Scientist: Which part of the target does this binder cover?

Colleague: Mostly loops, with a little helix and strand beside them. The target is an M15 family metallopeptidase from Sinorhizobium sp. BG8, and the binder is a nanobody. Structures and outcomes alike are computed here, not measured: the effect of each sequence change is inferred from how a structure prediction model rates the interface.

Scientist: These are the two starting sequences, each numbered sequentially from its first residue.
Target: MSELRRGPWRHRAEHGGDGSSIAGLPPRPAFRPLLSLEEKQAIFGKFSFQSDPVPGNPENIRILGDWEQKNIVNVKIPLQGFLGKSGPLSMRFHRAAERQLTALWLEWESSGLLDRILTYDGAYVPRFQRKSKTKLSNHAFGTAFDINAAFNPLGAEPALMGQKGCIRELVSIANKHGFYWGGHFLVREDGMHFEVAKLL
Starting binder: QVQLVESGGGLVQPGGSLRLSCAASGFTFSDYIMNWYRQVPGQGLEWVTSIARDGFTRYADSVKGRFTVSRDNPKSTVSLQMNSLKPEDTGVYYCMAWGSGEPRIEHWGQGTQVTVSS

In silico complex, binder last:
Amino acid sequence: MSELRRGPWRHRAEHGGDGSSIAGLPPRPAFRPLLSLEEKQAIFGKFSFQSDPVPGNPENIRILGDWEQKNIVNVKIPLQGFLGKSGPLSMRFHRAAERQLTALWLEWESSGLLDRILTYDGAYVPRFQRKSKTKLSNHAFGTAFDINAAFNPLGAEPALMGQKGCIRELVSIANKHGFYWGGHFLVREDGMHFEVAKLL
Amino acid sequence: QVQLVESGGGLVQPGGSLRLSCAASGFTFSDYIMNWYRQVPGQGLEWVTSIARDGFTRYADSVKGRFTVSRDNPKSTVSLQMNSLKPEDTGVYYCMAWGSGEPRIEHWGQGTQVTVSS
């Protein structure tokens, strides 16, 4: 009895072999997500780390050396009144993507799309990916952020147009700024998630 | 230590009902989005339903109108009322806690078997 443990995710194909979308998903970008630890380290810097599980976060890691100090910055995106805050949206993010992160959120604002974002759910988190003791999350590189998490649960079809928390209209602008949307992941859809896949 | 323990599974005839429960400990339950997933034999794991911290719910199309998720934050429990059960609802049902906000932390239960068969 293998505890398969939430093994392979069920993939739902409604209309067959269209490689660009499933049932109204926005088109995939011409670039792909960064796949290997080696790829990510070549772009965002190498660091050593140790497993550092804590209550409530068994995938936690501790980053060794000075990589975090050198590479993670507090990006202050100047959005007026966003999510009920009087100050800027602040997130810890990799410095190499600071400008494209800011440009993305400002273009979402200028395009009138900020009201599709109901929650900001975090960005930089030093941790492993689920089911790995060796593979890091993109959040551990400071290159990913999550929005509308309660409306786009892990493994669920991303909220449809007309449903609360739908962010499908945000995706093409994210692709323009080098971000890959997790709703396009083939194995496990992650409709809350955006990650840097192309530096600009 | 974090624990999620599902209960209430069993054998039921088509058209019957079951109520699953998931008892949580070792974390601040009210800070988490609670989810039900199921593993169908011969098929992949699929999302069934989620309930946010404020009570907002979503359901997979295959269960909408038949299943109702609820949470009791003081008791650190999430429940799944399953009505009008069909053979295709057979599977192992998992409770999952997902931390919104800073970490993408997933805590999974051990699962409870639901079998719908005449």

Colleague: The covered surface is mixed. Target Trp9, Pro153, Phe151, Ala149 and Ala150 offer nonpolar contacts. Target Asp121, Asp146 and Glu157 are acidic, while target Arg10, Arg127, Arg130 and Lys164 are basic. The nanobody reaches them with its three CDRs and part of its framework, where Leu45 pairs backbone to backbone with target Pro8 and Arg10.

Scientist: The first trial is Y32Q + R58E + S100T. Binder Arg58 packs on target Phe151 and hydrogen-bonds to the backbone of Phe151 and Glu157. Tyr32 has no steady contact, and Ser100 only grazes target Asp121. Would the trio disrupt binding to the target?

Colleague: Yes, binding is predicted to be badly disrupted, so the starting design stays. The model no longer places the binder with confidence, so there are no new contacts to read. R58E may contribute, since it puts a negative charge near target Glu157, but the three mutations aren't separated.

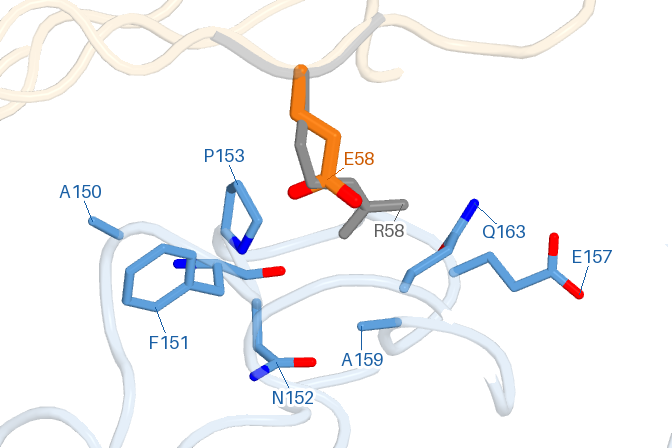
Close-up of R58E laid onto the earlier design's pose, with the old side chain gray, the new one orange and target residues, including Phe151 and Glu157, blue. The close-ups each come from a single predicted structure, whose polar contacts are dashed; the text follows the consensus of the predictions, so the two can differ.

Scientist: Next, S50R + S100R + G101D. Binder Ser50 sits against target Pro153, Ser100 again just grazes Asp121, and Gly101 pairs backbone to backbone with Asp121. Is binding diminished in this variant?

Colleague: Yes, heavily diminished by prediction, and the starting design is kept. Again the model finds no reliable placement. One possible reason is that G101D brings an acid up to the target's own Asp121, though any of the three could be responsible.

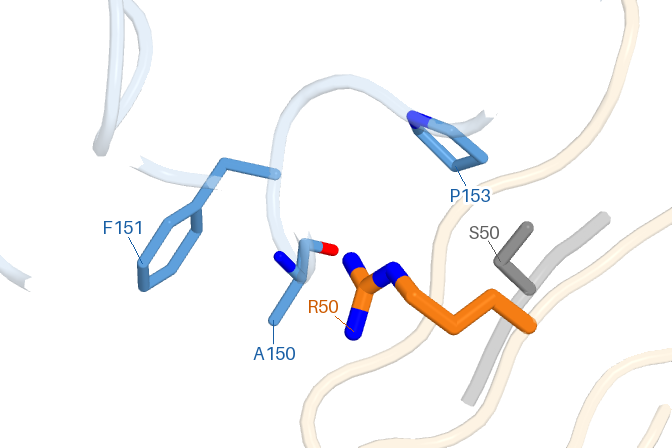
Close-up of S50R, old side chain gray and new one orange, with target Ala150, Phe151 and Pro153 in blue.

Scientist: Then S50D + I105V. Ser50 has that contact with target Pro153, and Ile105 has no steady one. Does the pair make this a better binder?

Colleague: No, a much worse one, according to the model, and the starting design remains the best so far. The placement is uncertain once more. I105V is a mild change between nonpolar side chains, so S50D looks the likelier culprit: a charge gains little beside a proline. That remains an inference, because the two were changed together.

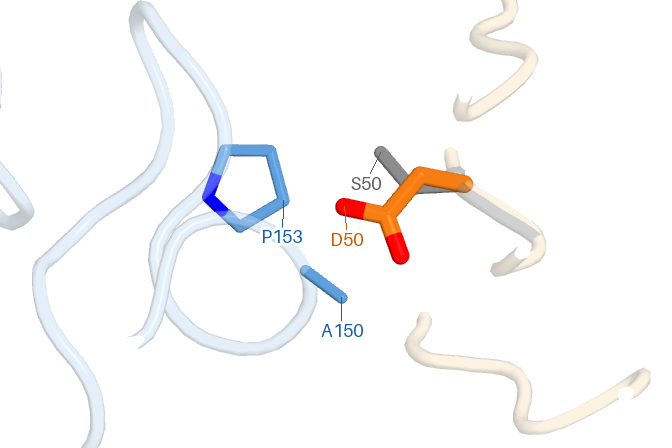
Close-up of S50D laid onto the earlier design's pose, old side chain gray and new one orange, with target Ala150 and Pro153 in blue.

Scientist: S50E + R58K keeps a positive charge at 58. The old residues are Ser50, against target Pro153, and Arg58, with its packing on Phe151 and hydrogen bonds to the backbone of Phe151 and Glu157. Would this disrupt binding?

Colleague: Yes, severely, by prediction, and the starting design stands. The modelled binder settles somewhere else on the target. There, Lys58 hydrogen-bonds to the backbone of target Ile63, and Glu50 lies near target Glu68, an unfavorable pairing of like charges. Which mutation drives the move can't be told.

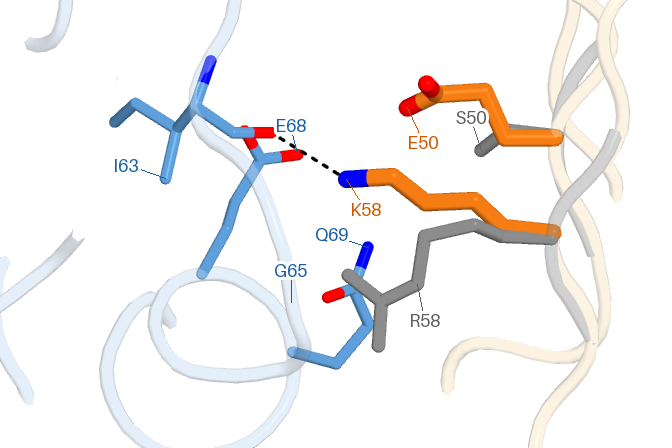
Close-up of R58K and S50E with the old binder laid onto the new pose, old side chains gray and new ones orange, with target residues including Ile63 and Glu68 in blue.

Scientist: Now a single mutation, W98R. Binder Trp98, in CDR3, packs on target Ala149 and Met192. Is binding diminished in the W98R variant?

Colleague: No; it is predicted to be enhanced, and W98R is carried forward. Arg98 forms a salt bridge with target Asp146, hydrogen-bonds to the backbone of Asp121 and still packs on Ala149. Ser50 loses its steady contact with Pro153. The likely gain is a positive charge placed against an acidic spot.

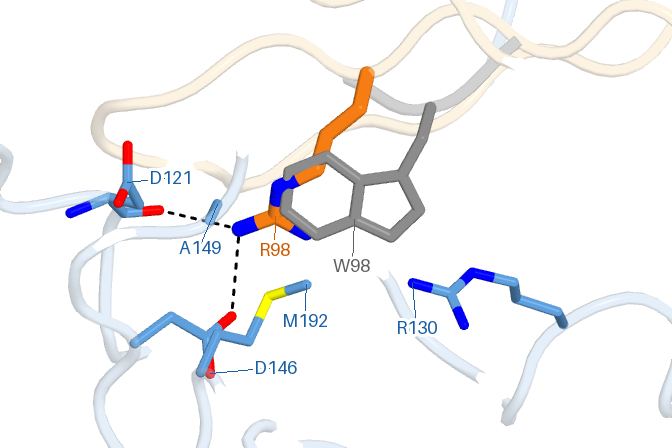
Close-up of W98R, old side chain gray and new one orange, with target residues including Asp121, Asp146 and Ala149 in blue.

Scientist: On top of that comes S30D + E102D. Ser30 has no steady contact. Glu102 hydrogen-bonds to target Tyr120 and packs on Gly122. Does this pair make a better binder?

Colleague: Yes, it does, in the model's estimate, and both mutations are kept. Asp102 holds the hydrogen bond to Tyr120, packs on that ring and adds a hydrogen bond to the backbone of Ala123. Arg98 gives up its packing on Ala149. The shorter acid may simply suit this spot better. Asp30 touches nothing steadily, but its share in the gain is untested.

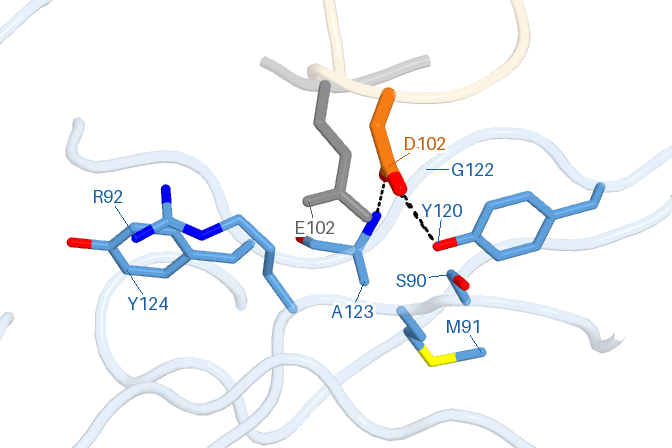
Close-up of E102D, old side chain gray and new one orange, with target residues including Tyr120, Gly122 and Ala123 in blue.

Scientist: T28D changes another CDR1 residue, and Thr28 has no steady contact with the target. Would it disrupt binding?

Colleague: Yes, binding is predicted to be weaker, though without the collapse seen in some earlier trials. T28D is dropped. Asp28 makes no steady contact either. The one recorded loss is elsewhere, where binder Gln1 no longer packs on target Pro55. The contacts don't really explain the drop.

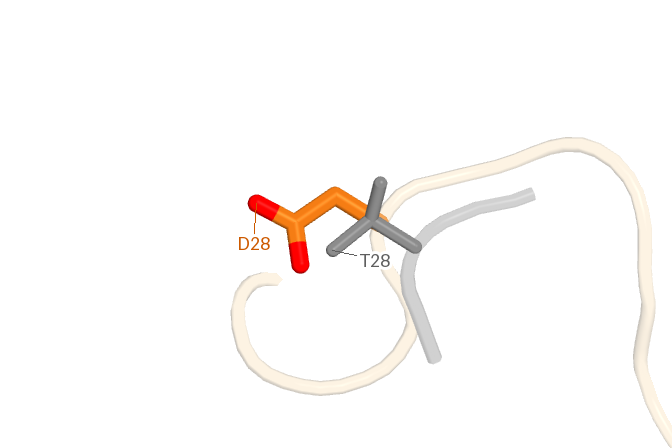
Close-up of T28D, old side chain gray and new one orange, with no target residue close enough to be drawn.

Scientist: R58Y tests position 58 alone. In the best design so far, Arg58 packs on target Phe151 and Pro153 and hydrogen-bonds to the backbone of Phe151 and Glu157. Is binding diminished?

Colleague: Yes, greatly, by prediction, so Arg58 stays. The binder is modelled at a different site, with Tyr58 against target Glu38, Gln41 and Ala42. With nothing else changed, the loss can be assigned to this substitution. Tyrosine is aromatic but lacks arginine's charge and its several hydrogen-bonding groups, which probably matters here.

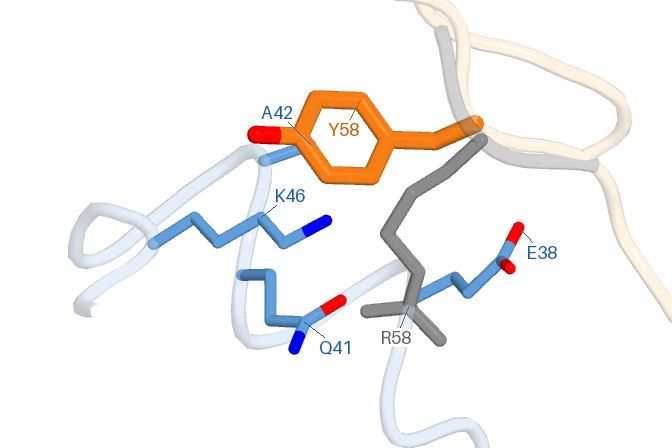
Close-up of R58Y with the old binder laid onto the new pose, old side chain gray and new one orange, with target residues including Glu38, Gln41 and Ala42 in blue.

Scientist: S50Y + E106W adds two aromatics. Ser50 now only brushes target Pro153, and Glu106 lies loosely near Gly56, Asn57 and Arg127. Does that make a better binder?

Colleague: No, a far worse one, the model predicts, and neither is adopted. It can't place the binder dependably. Both new side chains are much bulkier, and E106W also removes a negative charge from a basic neighborhood. Either could be to blame.

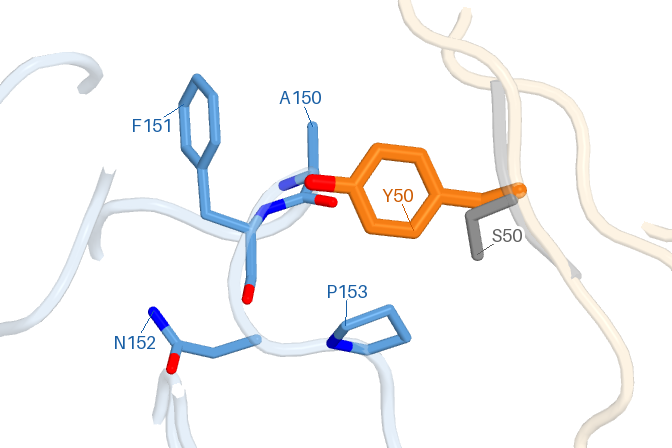
Close-up of S50Y laid onto the earlier design's pose, old side chain gray and new one orange, with target residues including Phe151 and Pro153 in blue.

Scientist: Next is I33W + R58S + R98Y. Ile33 packs on target Ala149 and Ala150. Arg58 has its contacts around Phe151, and Arg98 has its salt bridge with Asp146 and its hydrogen bond to the backbone of Asp121. Would these disrupt binding?

Colleague: Yes, drastically, by prediction, and the best design so far is unchanged. No trustworthy placement emerges. Two arginines are lost at once, one of them paired with an acid, which may well be costly. The trial can't say how much I33W adds.

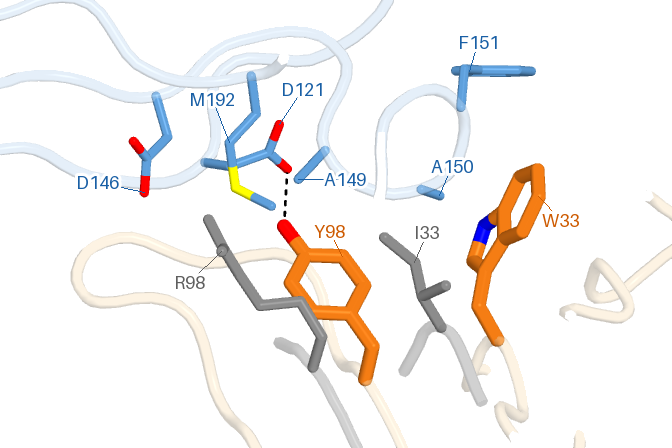
Close-up of R98Y and I33W, old side chains gray and new ones orange, with target residues including Asp146, Ala149 and Ala150 in blue.

Scientist: R98L isolates position 98, where Arg98 has that same salt bridge and hydrogen bond. Is binding diminished in the R98L variant?

Colleague: Yes, strongly, in the prediction, and Arg98 is retained. Leu98 packs on target Met192 but cannot form a salt bridge with Asp146. Nearby, Gly101 loses its backbone pairing with target Tyr120, while His107 gains contact with Gly56. A nonpolar side chain probably can't repay the lost charge pairing.

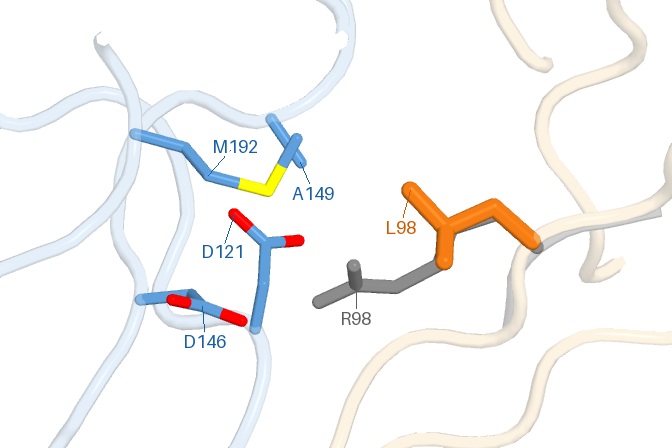
Close-up of R98L, old side chain gray and new one orange, with target Asp121, Asp146, Ala149 and Met192 in blue.

Scientist: I33F + G101H + H107S. Ile33 packs on target Ala149 and Ala150, Gly101 pairs backbone to backbone with Tyr120, and His107 grazes Gly56. Does this make a better binder?

Colleague: No, a much poorer one by prediction, and none of the three is kept. Phe33 still reaches both alanines and Ser107 packs on Gly56, but His101 has no steady contact. The binder shifts, and Asp102 loses Tyr120, even as Glu106 gains a salt bridge with Arg130. The lost backbone pairing at 101 is a plausible cause, not an isolated one.

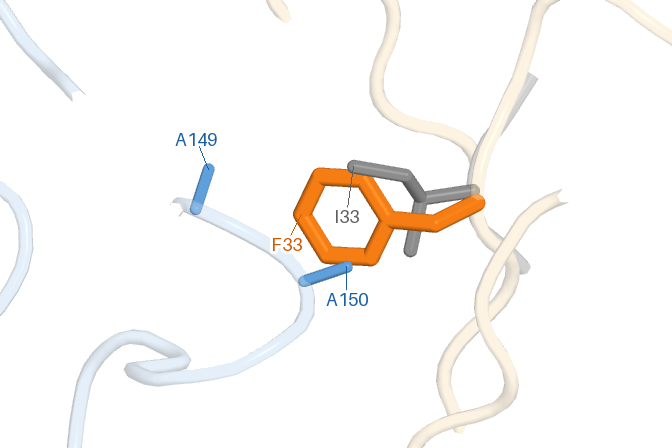
Close-up of I33F, old side chain gray and new one orange, with target Ala149 and Ala150 in blue.

Scientist: I33A + G99R + R104Q. Ile33 has the two alanines, and Gly99 barely reaches target Asp121. Arg104 packs on Gly122, Val125 and His139, hydrogen-bonds to His139 and forms a salt bridge with Asp146. Would this disrupt binding?

Colleague: No, it is predicted to enhance binding, and all three are carried forward. Gln104 hydrogen-bonds to target Arg127, Asp146 and the backbone of Asp121, and still packs on Gly122 and Val125. Ala33 keeps only Ala150, and Arg99 has no steady contact. Arg98 packs on Ala149 again but loses its hydrogen bond to Asp121. A neutral glutamine may sit more easily than arginine near Arg127, though the gain belongs to the set.

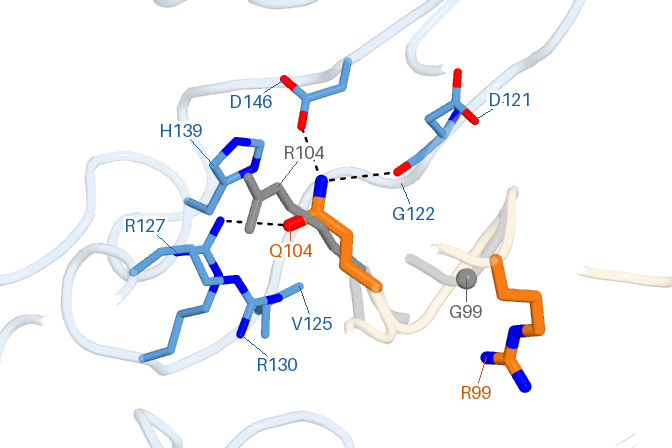
Close-up of R104Q and G99R, old side chains gray and new ones orange, with target residues including Asp121, Arg127 and Asp146 in blue.

Scientist: F56D + G101R + D102N. Phe56 packs on target Phe151 and Lys164, Gly101 has its backbone pairing with Tyr120, and Asp102 contacts Tyr120, Gly122 and the backbone of Ala123. Is binding diminished?

Colleague: Yes, by a wide margin in the prediction, and all three are rejected. Asp56 hardly reaches Lys164, Arg101 barely meets Asp121, and Asn102 keeps only Gly122. Replacing an aromatic ring with an acid probably forfeits the nonpolar contact with Phe151, but the losses come together.

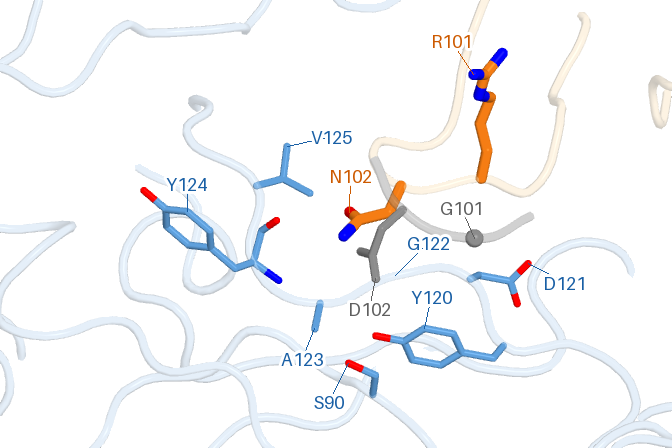
Close-up of D102N and G101R, old side chains gray and new ones orange, with target residues including Tyr120, Gly122 and Ala123 in blue.

Scientist: A33I + D102E + Q104Y. Ala33 packs on target Ala150, Asp102 has its Tyr120 and Ala123 contacts, and Gln104 has its hydrogen bonds to Arg127, Asp146 and the backbone of Asp121. Does this make a better binder?

Colleague: No, it's no different, as far as the model can tell, so the best design so far stays. Ile33 regains Ala149, and Tyr104 packs on Asn57, Val125 and Arg127 with a hydrogen bond to Arg127. Glu102 keeps only Gly122. New nonpolar and aromatic contacts may offset the lost polar ones.

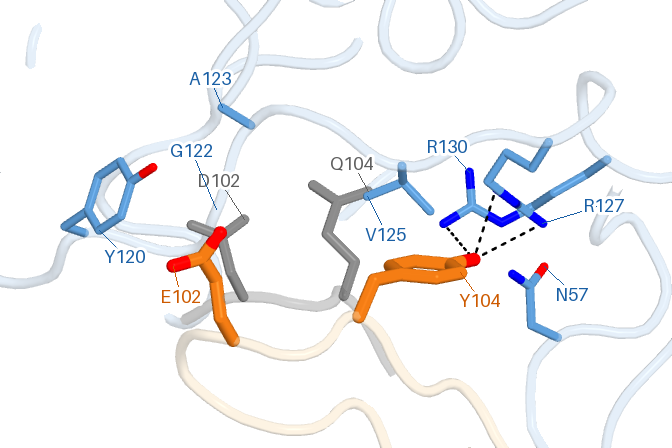
Close-up of Q104Y and D102E, old side chains gray and new ones orange, with target residues including Tyr120, Val125 and Arg127 in blue.

Scientist: A52M + H107W. Ala52 packs on target Phe151, and His107 packs on Gly56 and hydrogen-bonds to its backbone. Would the pair disrupt binding?

Colleague: No, predicted binding looks undisturbed, but it isn't improved, so neither is adopted. Met52 packs on Ala150 and Phe151, and Trp107 on Pro55 and Gly56. Meanwhile Phe56 and Arg58 lose their packing on Phe151. The added nonpolar contact seems to be cancelled by those losses.

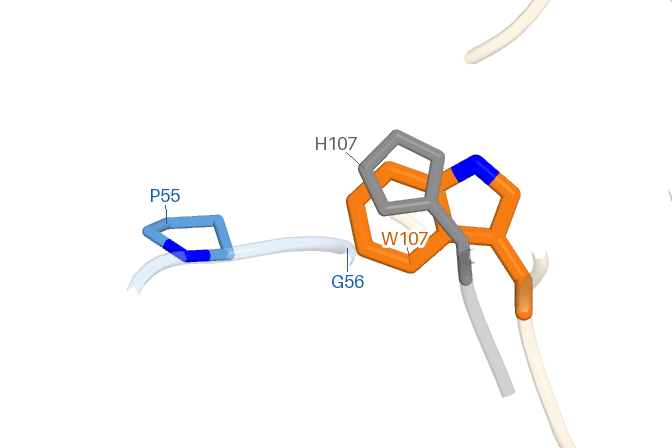
Close-up of H107W, old side chain gray and new one orange, with target Pro55 and Gly56 in blue.

Scientist: G101M + D102Q. Gly101 still pairs with the backbone of target Tyr120, and Asp102 still contacts Tyr120, Gly122 and the backbone of Ala123. Is binding diminished in this variant?

Colleague: Yes, very much so, by prediction, and the pair is discarded. Met101 has no steady contact, and Gln102 keeps only Gly122. Losing both the backbone pairing and the acid's hydrogen bonds probably hurts, in shares that can't be divided.

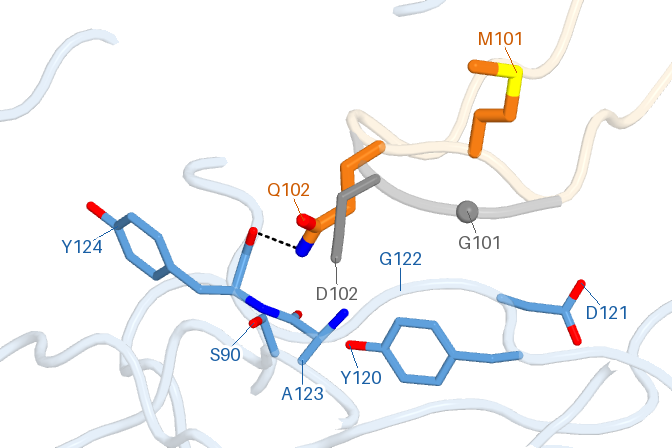
Close-up of D102Q and G101M, old side chains gray and new ones orange, with target residues including Tyr120, Gly122 and Ala123 in blue.

Scientist: So which design comes out on top overall?

Colleague: The one from the I33A + G99R + R104Q trial, which also carries W98R, S30D and E102D. It is predicted to be far better than the start.
Final binder: QVQLVESGGGLVQPGGSLRLSCAASGFTFDDYAMNWYRQVPGQGLEWVTSIARDGFTRYADSVKGRFTVSRDNPKSTVSLQMNSLKPEDTGVYYCMARRSGDPQIEHWGQGTQVTVSS

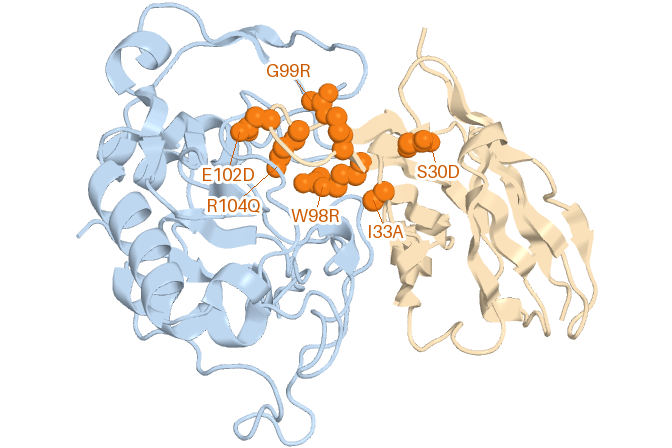
The whole final complex, target pale blue and binder pale orange, with the side chains that differ from the start as orange spheres.

Scientist: What does this target want from a binder?

Colleague: The predictions favor arginine at 98, facing target Asp146; leucine there fails on its own. They also favor arginine at 58, by Phe151 and the backbone of Glu157. Tyrosine fails there alone, and glutamate, lysine and serine fail in combinations.

At 101, glycine pairs with the target's backbone, and every combination replacing it does badly. Aspartate suits 102 beside Tyr120, though glutamate is tolerated in one combination. Position 104 accepts glutamine or tyrosine near Arg127. Position 33 wants a modest nonpolar side chain, alanine or isoleucine; the larger aromatics appear only in failed combinations.

Keep serine at 50, where acids, arginine and tyrosine all appear in failures, though never alone. Phe56 against Phe151 and Glu106 near Arg130 also look worth keeping, on thinner evidence. Thr28 is best left alone, even without a contact to explain why. The framework contacts of Tyr37, Leu45 and Trp47 with Trp9 and Pro153, and of Glu46 with Arg10, are never tested, so preserving them is simply prudent.

Above all, avoid placing acids near Glu157 or Asp121 without a compensating contact, and avoid trading a charge that has a partner for a merely greasy side chain.